A methionine on a loop, with a tryptophan and a lysine close by, marked the site on our target, a PLAT domain-containing protein from seed plants. Facing it was a 70-residue minibinder. All structures and effects described here came from computation, and none was measured in an experiment.

Target sequence: MGTRVNDHHLLFFFALILSSAIVAQSDDCVYTVYVRTGWIMKAGTDSIISLTLYSEDGDYMEISNLETWGGLMEDGHDYFERTNLDIFSGRGRCLKTAVCAMNLTSDGSGPHHGWYCDNVEVTSTGAHISCAQKQFSVGQWIALDSPPYELTAIRNECPSDLKNHRKDQQQQQIPSDLGHLTDT

Starting binder: MKIKGKEVEIEIEKNKYSDDPDSYLADMVIEDKDDIRLGELNYKDVKLDKDLPKVLEKIAKKIIEVLKKN

In silico complex, binder last:
Amino acid sequence: MGTRVNDHHLLFFFALILSSAIVAQSDDCVYTVYVRTGWIMKAGTDSIISLTLYSEDGDYMEISNLETWGGLMEDGHDYFERTNLDIFSGRGRCLKTAVCAMNLTSDGSGPHHGWYCDNVEVTSTGAHISCAQKQFSVGQWIALDSPPYELTAIRNECPSDLKNHRKDQQQQQIPSDLGHLTDT
Amino acid sequence: MKIKGKEVEIEIEKNKYSDDPDSYLADMVIEDKDDIRLGELNYKDVKLDKDLPKVLEKIAKKIIEVLKKN
Repeated sequence: MGTRVNDHHLLFFFALILSSAIVAQSDDCVYTVYVRTGWIMKAGTDSIISLTLYSEDGDYMEISNLETWGGLMEDGHDYFERTNLDIFSGRGRCLKTAVCAMNLTSDGSGPHHGWYCDNVEVTSTGAHISCAQKQFSVGQWIALDSPPYELTAIRNECPSDLKNHRKDQQQQQIPSDLGHLTDT
Repeated sequence: MKIKGKEVEIEIEKNKYSDDPDSYLADMVIEDKDDIRLGELNYKDVKLDKDLPKVLEKIAKKIIEVLKKN
């Protein structure tokens, strides 16, 4: 018959613990993703585009559908069309270090399923994290019917892999006798 | 247009993405019957009088290359 005061303190203590745990479990980083679709013929896509962002040590954050996750263009906007700069922003788990790698994936769906992506730029910030920025050059088809015949483009520029990545990644520009024109 | 059962598309259009009113885009794609891309050339900032004859020469050479391989 003598523990009623302890019961009220326990309920209050549990409420305080739950409140503190909720605050301590914040996964609040804001990511903004800029995607440039290329200017070449038929570069645009109707496919669903996903993006996985990596920091060092393989820590990652997945975006399974950029458009529904954080599309910022006007209502009725046709995402990933030729020459578009599409802007996406949303919340995601904070990565331990700055973004340094990505997997950019098309699901290959829809009637216009090939996509030529020029580049991806990512900015990230959080209440306790300095603002960071990373740009990935893509410059390739993400398609099953166009070289390199892959639906995922991988970019790894993390410090631990950067040395090996440089050996494997070469600029594939062919010199042109036109001087100011680029050739694919 | 079709050449030996391949589909060739050539597009030359004003470059709406440049402030230079004399800038054009020139693109060529050649595909097989299953829409597999056999070759392509893409040129940005083409000047019609200055560059287009050379661009068309490169396109013709690419078409010949693709036809000989396929």

The binder's strands lay against the target's W39, M41, K42 and R82, a loop reached the target's D145, and a helix met its tail. Each variant was made from the best design so far and judged against it. Changed positions always belong to the binder.

## Variant 1

We begin with R to A at position 37. This loop arginine rested against the target's W141 and S146, with a hydrogen bond to S146 and a backbone-to-backbone bond to D145. The variant scored about level with the start and was not kept. Alanine preserved the backbone bond and still touched S146, suggesting that the long side chain was dispensable.

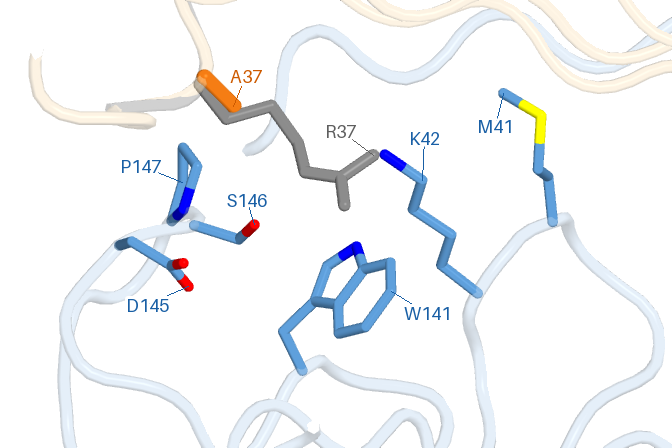
R to A at position 37, with the old side chain gray, the new one orange, and target residues, including W141, D145 and S146, blue. In every panel, a dashed line is a polar contact in that particular model; the text counts only contacts that most of the models share.

## Variant 2

Next came E to L at position 13, M to A at 28 and R to E at 37. E13 formed a salt bridge with the target's R82, M28 grazed its M41, and R37 held its D145 loop. Together, the changes were predicted to impair binding severely. No reliable binding arrangement emerged. Glutamate may have been repelled by the target's D145, but no change was isolated.

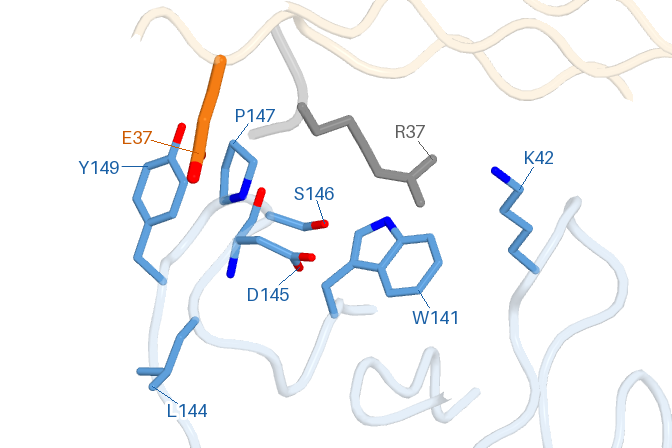
R to E at position 37, overlaid on the earlier pose, near target W141, D145 and S146.

## Variant 3

V to R at position 46 replaced a strand residue that only brushed the target's L181. It scored far below the start. The binder could no longer be placed with confidence, a loss that so faint a contact did not explain.

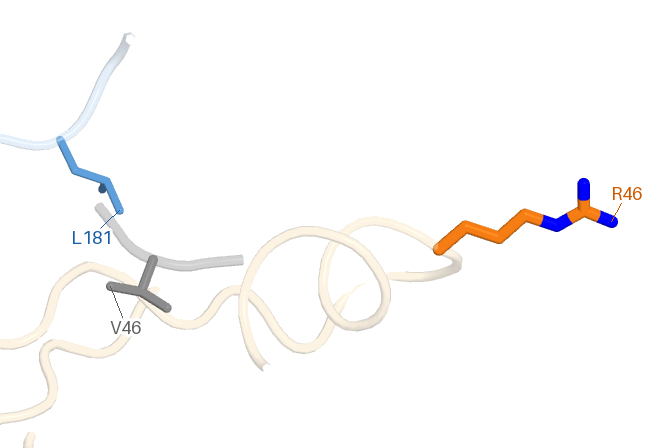
V to R at position 46, overlaid on the earlier pose, beside target L181.

## Variant 4

This variant combined E to Y at position 13, M to F at 28 and Y to W at 43. On the target, E13 paired with R82, M28 skimmed M41, and Y43 lay against L181 and D183. A much weaker binder was expected. Its placement was uncertain; the larger rings may have crowded the strands, but blame could not be divided.

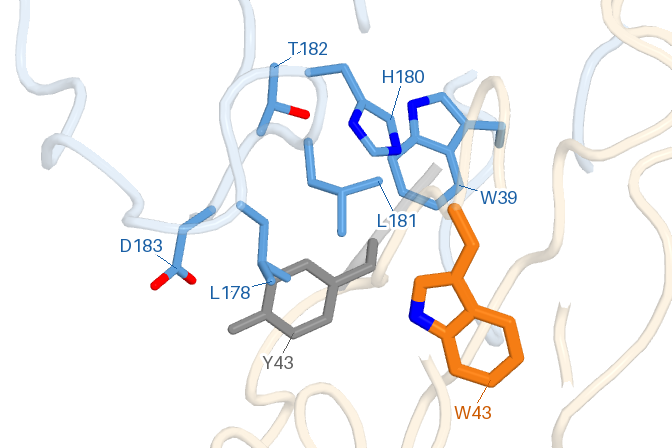
Y to W at position 43, overlaid on the earlier pose, near target W39, L181 and D183.

## Variant 5

E to W at position 31 altered a strand residue in marginal contact with the target's K42. The change was predicted to improve binding and was carried forward. Tryptophan only grazed the target's K42 and D145. Elsewhere, binder I36 gained contact with the target's Y149, while the helix lost contacts with its H180 and L178. The benefit may therefore have come from a shift in how the binder sat.

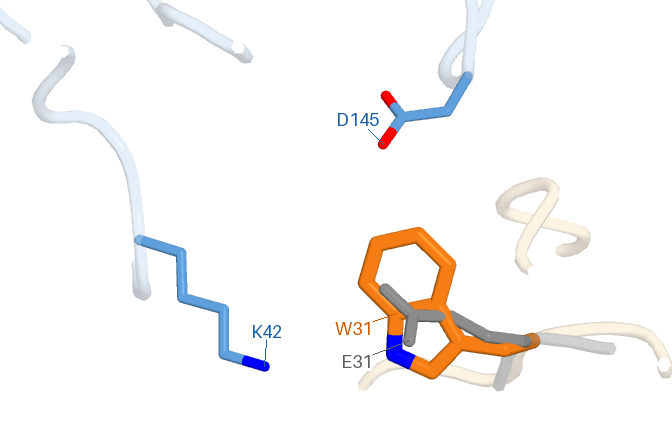
E to W at position 31, with target K42 and D145.

## Variant 6

Y to F at position 43 removed the hydroxyl from a strand tyrosine that now only lightly touched the target's W39 and L181. This scored far below the best design so far. No dependable model of the complex resulted. The hydroxyl apparently mattered, although these contacts did not show why.

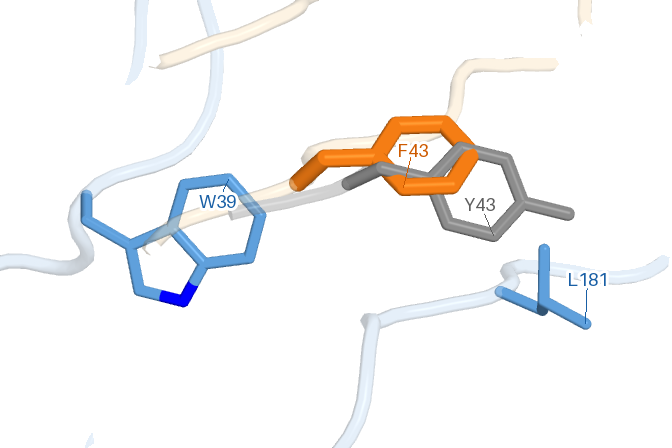
Y to F at position 43, overlaid on the earlier pose, with target W39 and L181.

## Variant 7

E to Q at position 40 neutralized a strand glutamate that hydrogen-bonded to the target's W141. The variant was expected to be a weaker binder. Its position on the target was uncertain, but an amide plausibly accepted the tryptophan's ring NH less well than a charged carboxylate did.

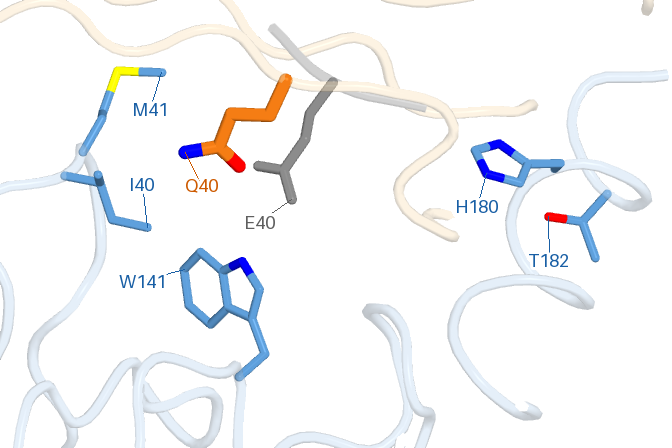
E to Q at position 40, near target I40, M41 and W141.

## Variant 8

Here the changes were M to F at position 28, V to D at 29 and I to K at 64. V29 leaned on the target's M41, while its strand neighbor M28 and the helix residue I64 had no lasting target contact. The trio scored above the best design so far and was kept. D29 still met the target's M41, F28 brushed it, and K64 made no steady contact. Binder W31 also settled against the target's D145. An acid near the target's K42 may have helped, though the credit belongs to the group.

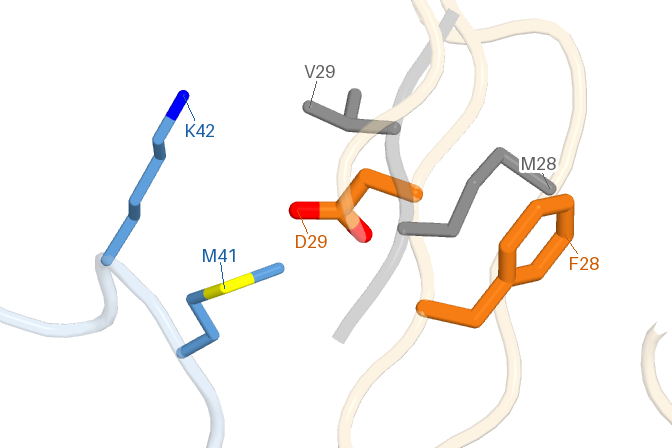
V to D at position 29 and M to F at 28, with target M41 and K42.

## Variant 9

E to D at position 11 came with R to V at 37 and N to D at 42. On the target, E11 touched M41, R37 held the D145 loop, and N42 lay against W39 and I40. The combination was predicted to impair binding greatly. With no trustworthy placement, a shortened reach, a branched loop residue and an added charge all remained possible causes.

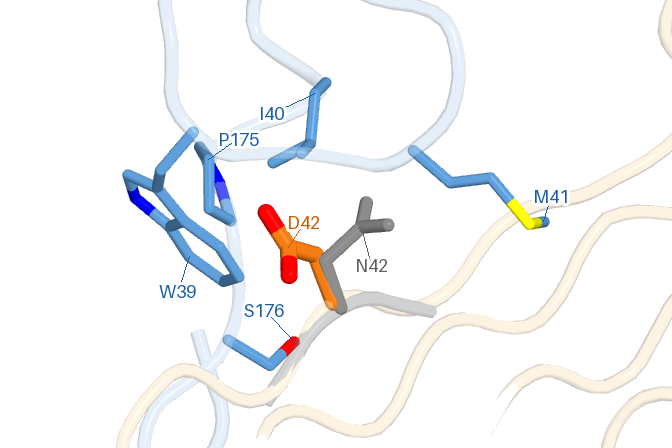
N to D at position 42, overlaid on the earlier pose, near target W39, I40 and M41.

## Variant 10

Now consider D to L at position 29, W to E at 31 and N to Y at 42. Across the interface, D29 met M41, W31 met D145, and N42 met W39 and I40. This variant scored far below the best design so far. Its binding geometry was unresolved. It removed two adopted residues while adding bulk at 42, and any of these changes might have hurt.

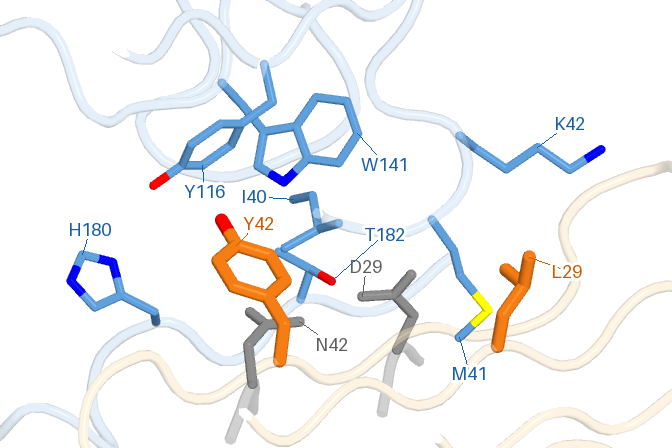
N to Y at position 42 and D to L at 29, near target I40, M41, K42 and W141.

## Variant 11

D to N at position 27 took the charge from a strand aspartate that touched the target's M41, hydrogen-bonded to its backbone and formed a salt bridge with the target's R82. A stronger binder was expected, and the change was adopted. N27 kept only the packing against M41. However, binder E11 now paired with the target's R82, D29 paired with its K42, and Y43 hydrogen-bonded to its D183. Thinning a cluster of acids may have let the remaining ones find better partners.

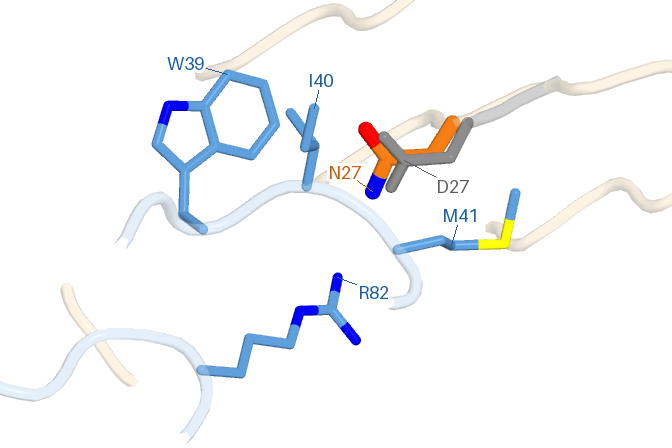
D to N at position 27, with target W39, I40, M41 and R82.

## Variant 12

D to S at position 19 concerned a loop residue with no persistent target contact. Predicted binding was essentially unchanged, and aspartate stayed. Serine did not engage the target either, which probably explained the indifference.

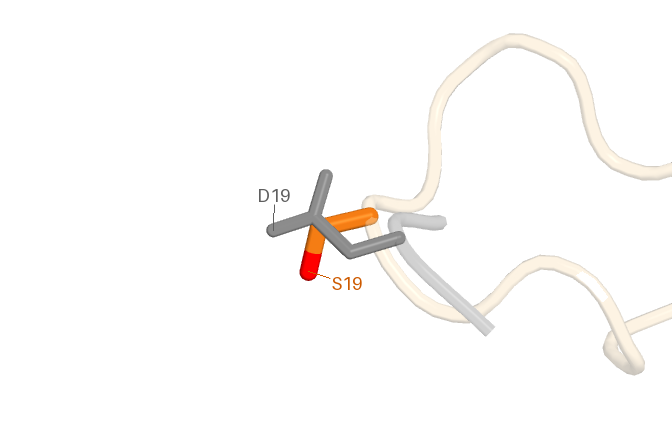
D to S at position 19, with no target residue near enough to draw.

## Variant 13

R to I at position 37 replaced the arginine that still touched the target's W141 and bonded to its D145 and S146. The variant scored far below the best design so far. No convincing complex was found. Since alanine had been tolerated earlier, the likelier problem was isoleucine's shape: branching next to the backbone may have disturbed the loop's hydrogen bond to D145.

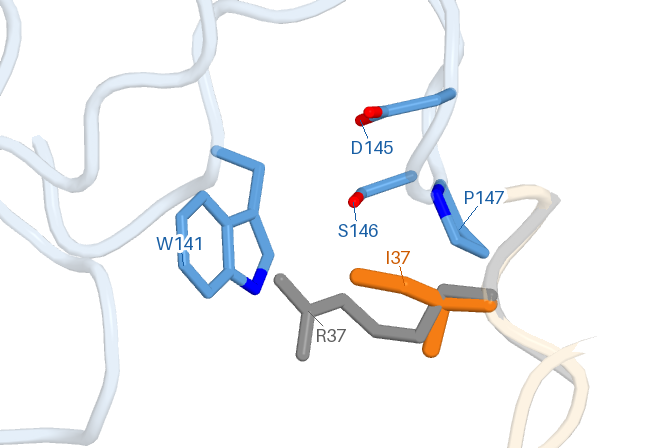
R to I at position 37, overlaid on the earlier pose, with target W141, D145, S146 and P147.

## Variant 14

This variant joined D to M at position 29, I to Y at 36 and R to N at 37. On the target, D29 touched M41 and paired with K42, I36 touched D145 and Y149, and R37 engaged W141, D145 and S146. It was expected to be a far weaker binder. M29 reached the target's M41, K42 and W141 but made no salt bridge. Y36 traded the target's Y149 for H113, and N37 kept hydrogen bonds to the loop but left W141. Binder E9 also lost its bridge to the target's K42. Losing those charge pairs may have been costly, though no change was tested alone.

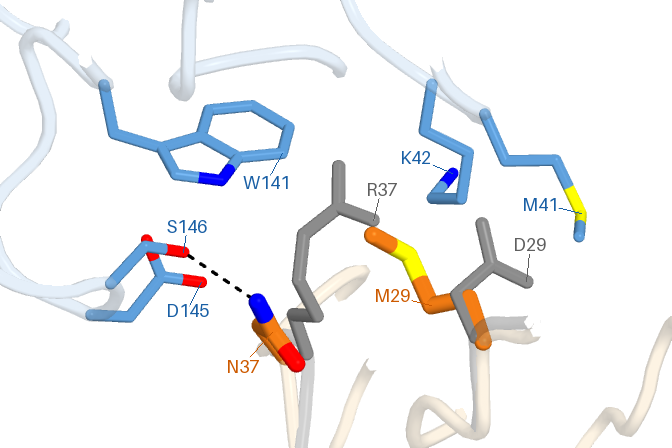
R to N at position 37 and D to M at 29, with the old binder overlaid on the new pose, near target K42, W141 and D145.

## Variant 15

D to E at position 29 lengthened the acid that touched the target's M41 and paired with its K42. The change was predicted to impair binding. Glutamate kept both interactions and added packing against K42, so the contacts did not explain the result. Perhaps the more flexible side chain cost more to hold in place.

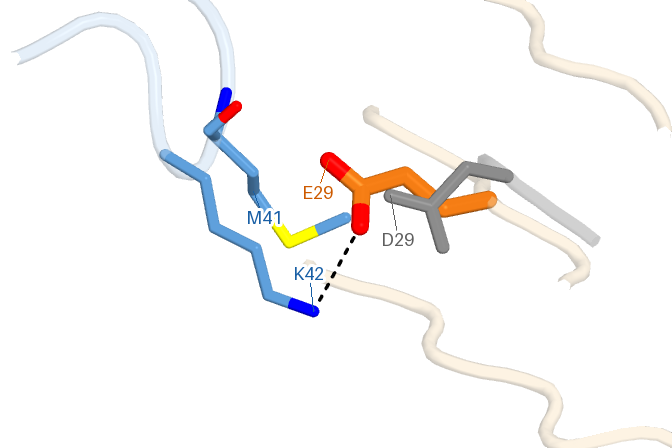
D to E at position 29, with target M41 and K42.

## Variant 16

D to R at position 35 accompanied L to P at 41 and Y to L at 43. D35 and L41 scarcely reached the target's D145 and D183, respectively, while Y43 lay against its L181 and bonded to D183. The set scored far below the best design so far. Its docking was uncertain. Proline may have disrupted the strand, and leucine lacked tyrosine's hydroxyl, but the effects could not be separated.

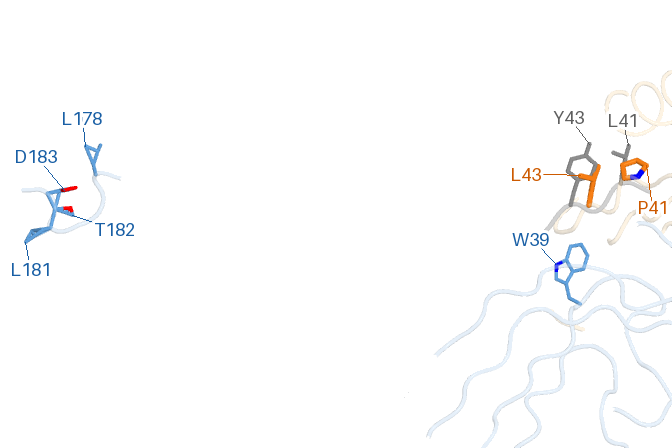
Y to L at position 43 and L to P at 41, near target W39, L181 and D183.

## Variant 17

R to L at position 37 again replaced the arginine lying against the target's W141, D145 and S146. A weaker binder was expected. Leucine kept the backbone bond to D145 and touched the target's S146 and P147, but lost the W141 contact and the S146 hydrogen bond. Binder W31 also stopped packing against D145. Branching farther from the backbone may explain why leucine did less harm than isoleucine, while its bulk still fitted less easily than alanine.

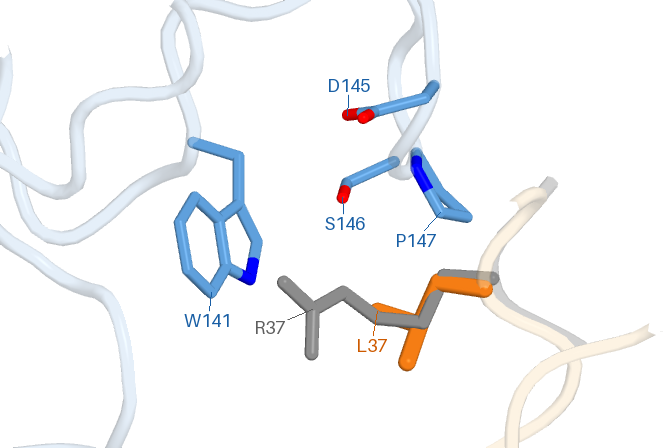
R to L at position 37, with target W141, D145, S146 and P147.

## What the predictions favored

The best design overall was variant 11, which scored far above the start and had a confidently modelled interface. It carried D to N at position 27, M to F at 28, V to D at 29, E to W at 31 and I to K at 64.

Final binder: MKIKGKEVEIEIEKNKYSDDPDSYLANFDIWDKDDIRLGELNYKDVKLDKDLPKVLEKIAKKIKEVLKKN

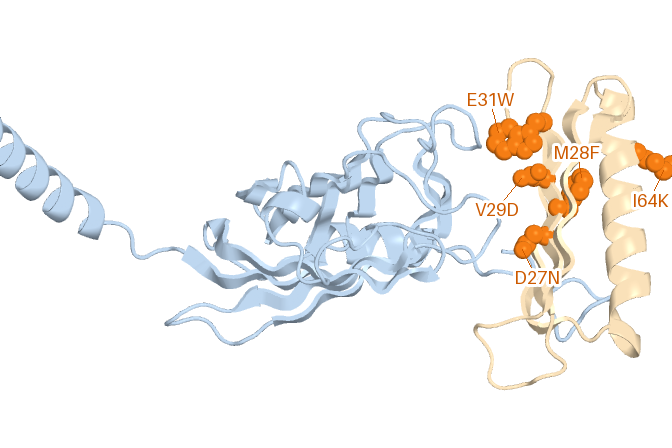
The whole final complex, with the target pale blue, the binder pale orange and side chains that differ from the start as orange spheres.

The predictions favored a binder that surrounded the target's M41 with positions 11, 27 and 29 and answered the positive charges nearby. That meant glutamate at 9 and aspartate at 29 for the target's K42, glutamate at 11 for its R82, and neutral asparagine at 27. Binder L25, N42 and K44 covered the target's W39, although none was tested alone.

Single changes supported tryptophan at 31 beside the target's D145, glutamate at 40 for its W141, and tyrosine at 43 beside its L181 and D183. In the binder's loop, I36 supplied hydrophobic contact with the target's Y149, and position 37 did best with arginine or alanine, both of which kept the backbone bond to D145.

The predictions argued against branched hydrophobic residues at 37 and arginine at 46. They also disfavored some seemingly gentle changes: lengthening the acid at 29, neutralizing the acid at 40 and removing the hydroxyl at 43.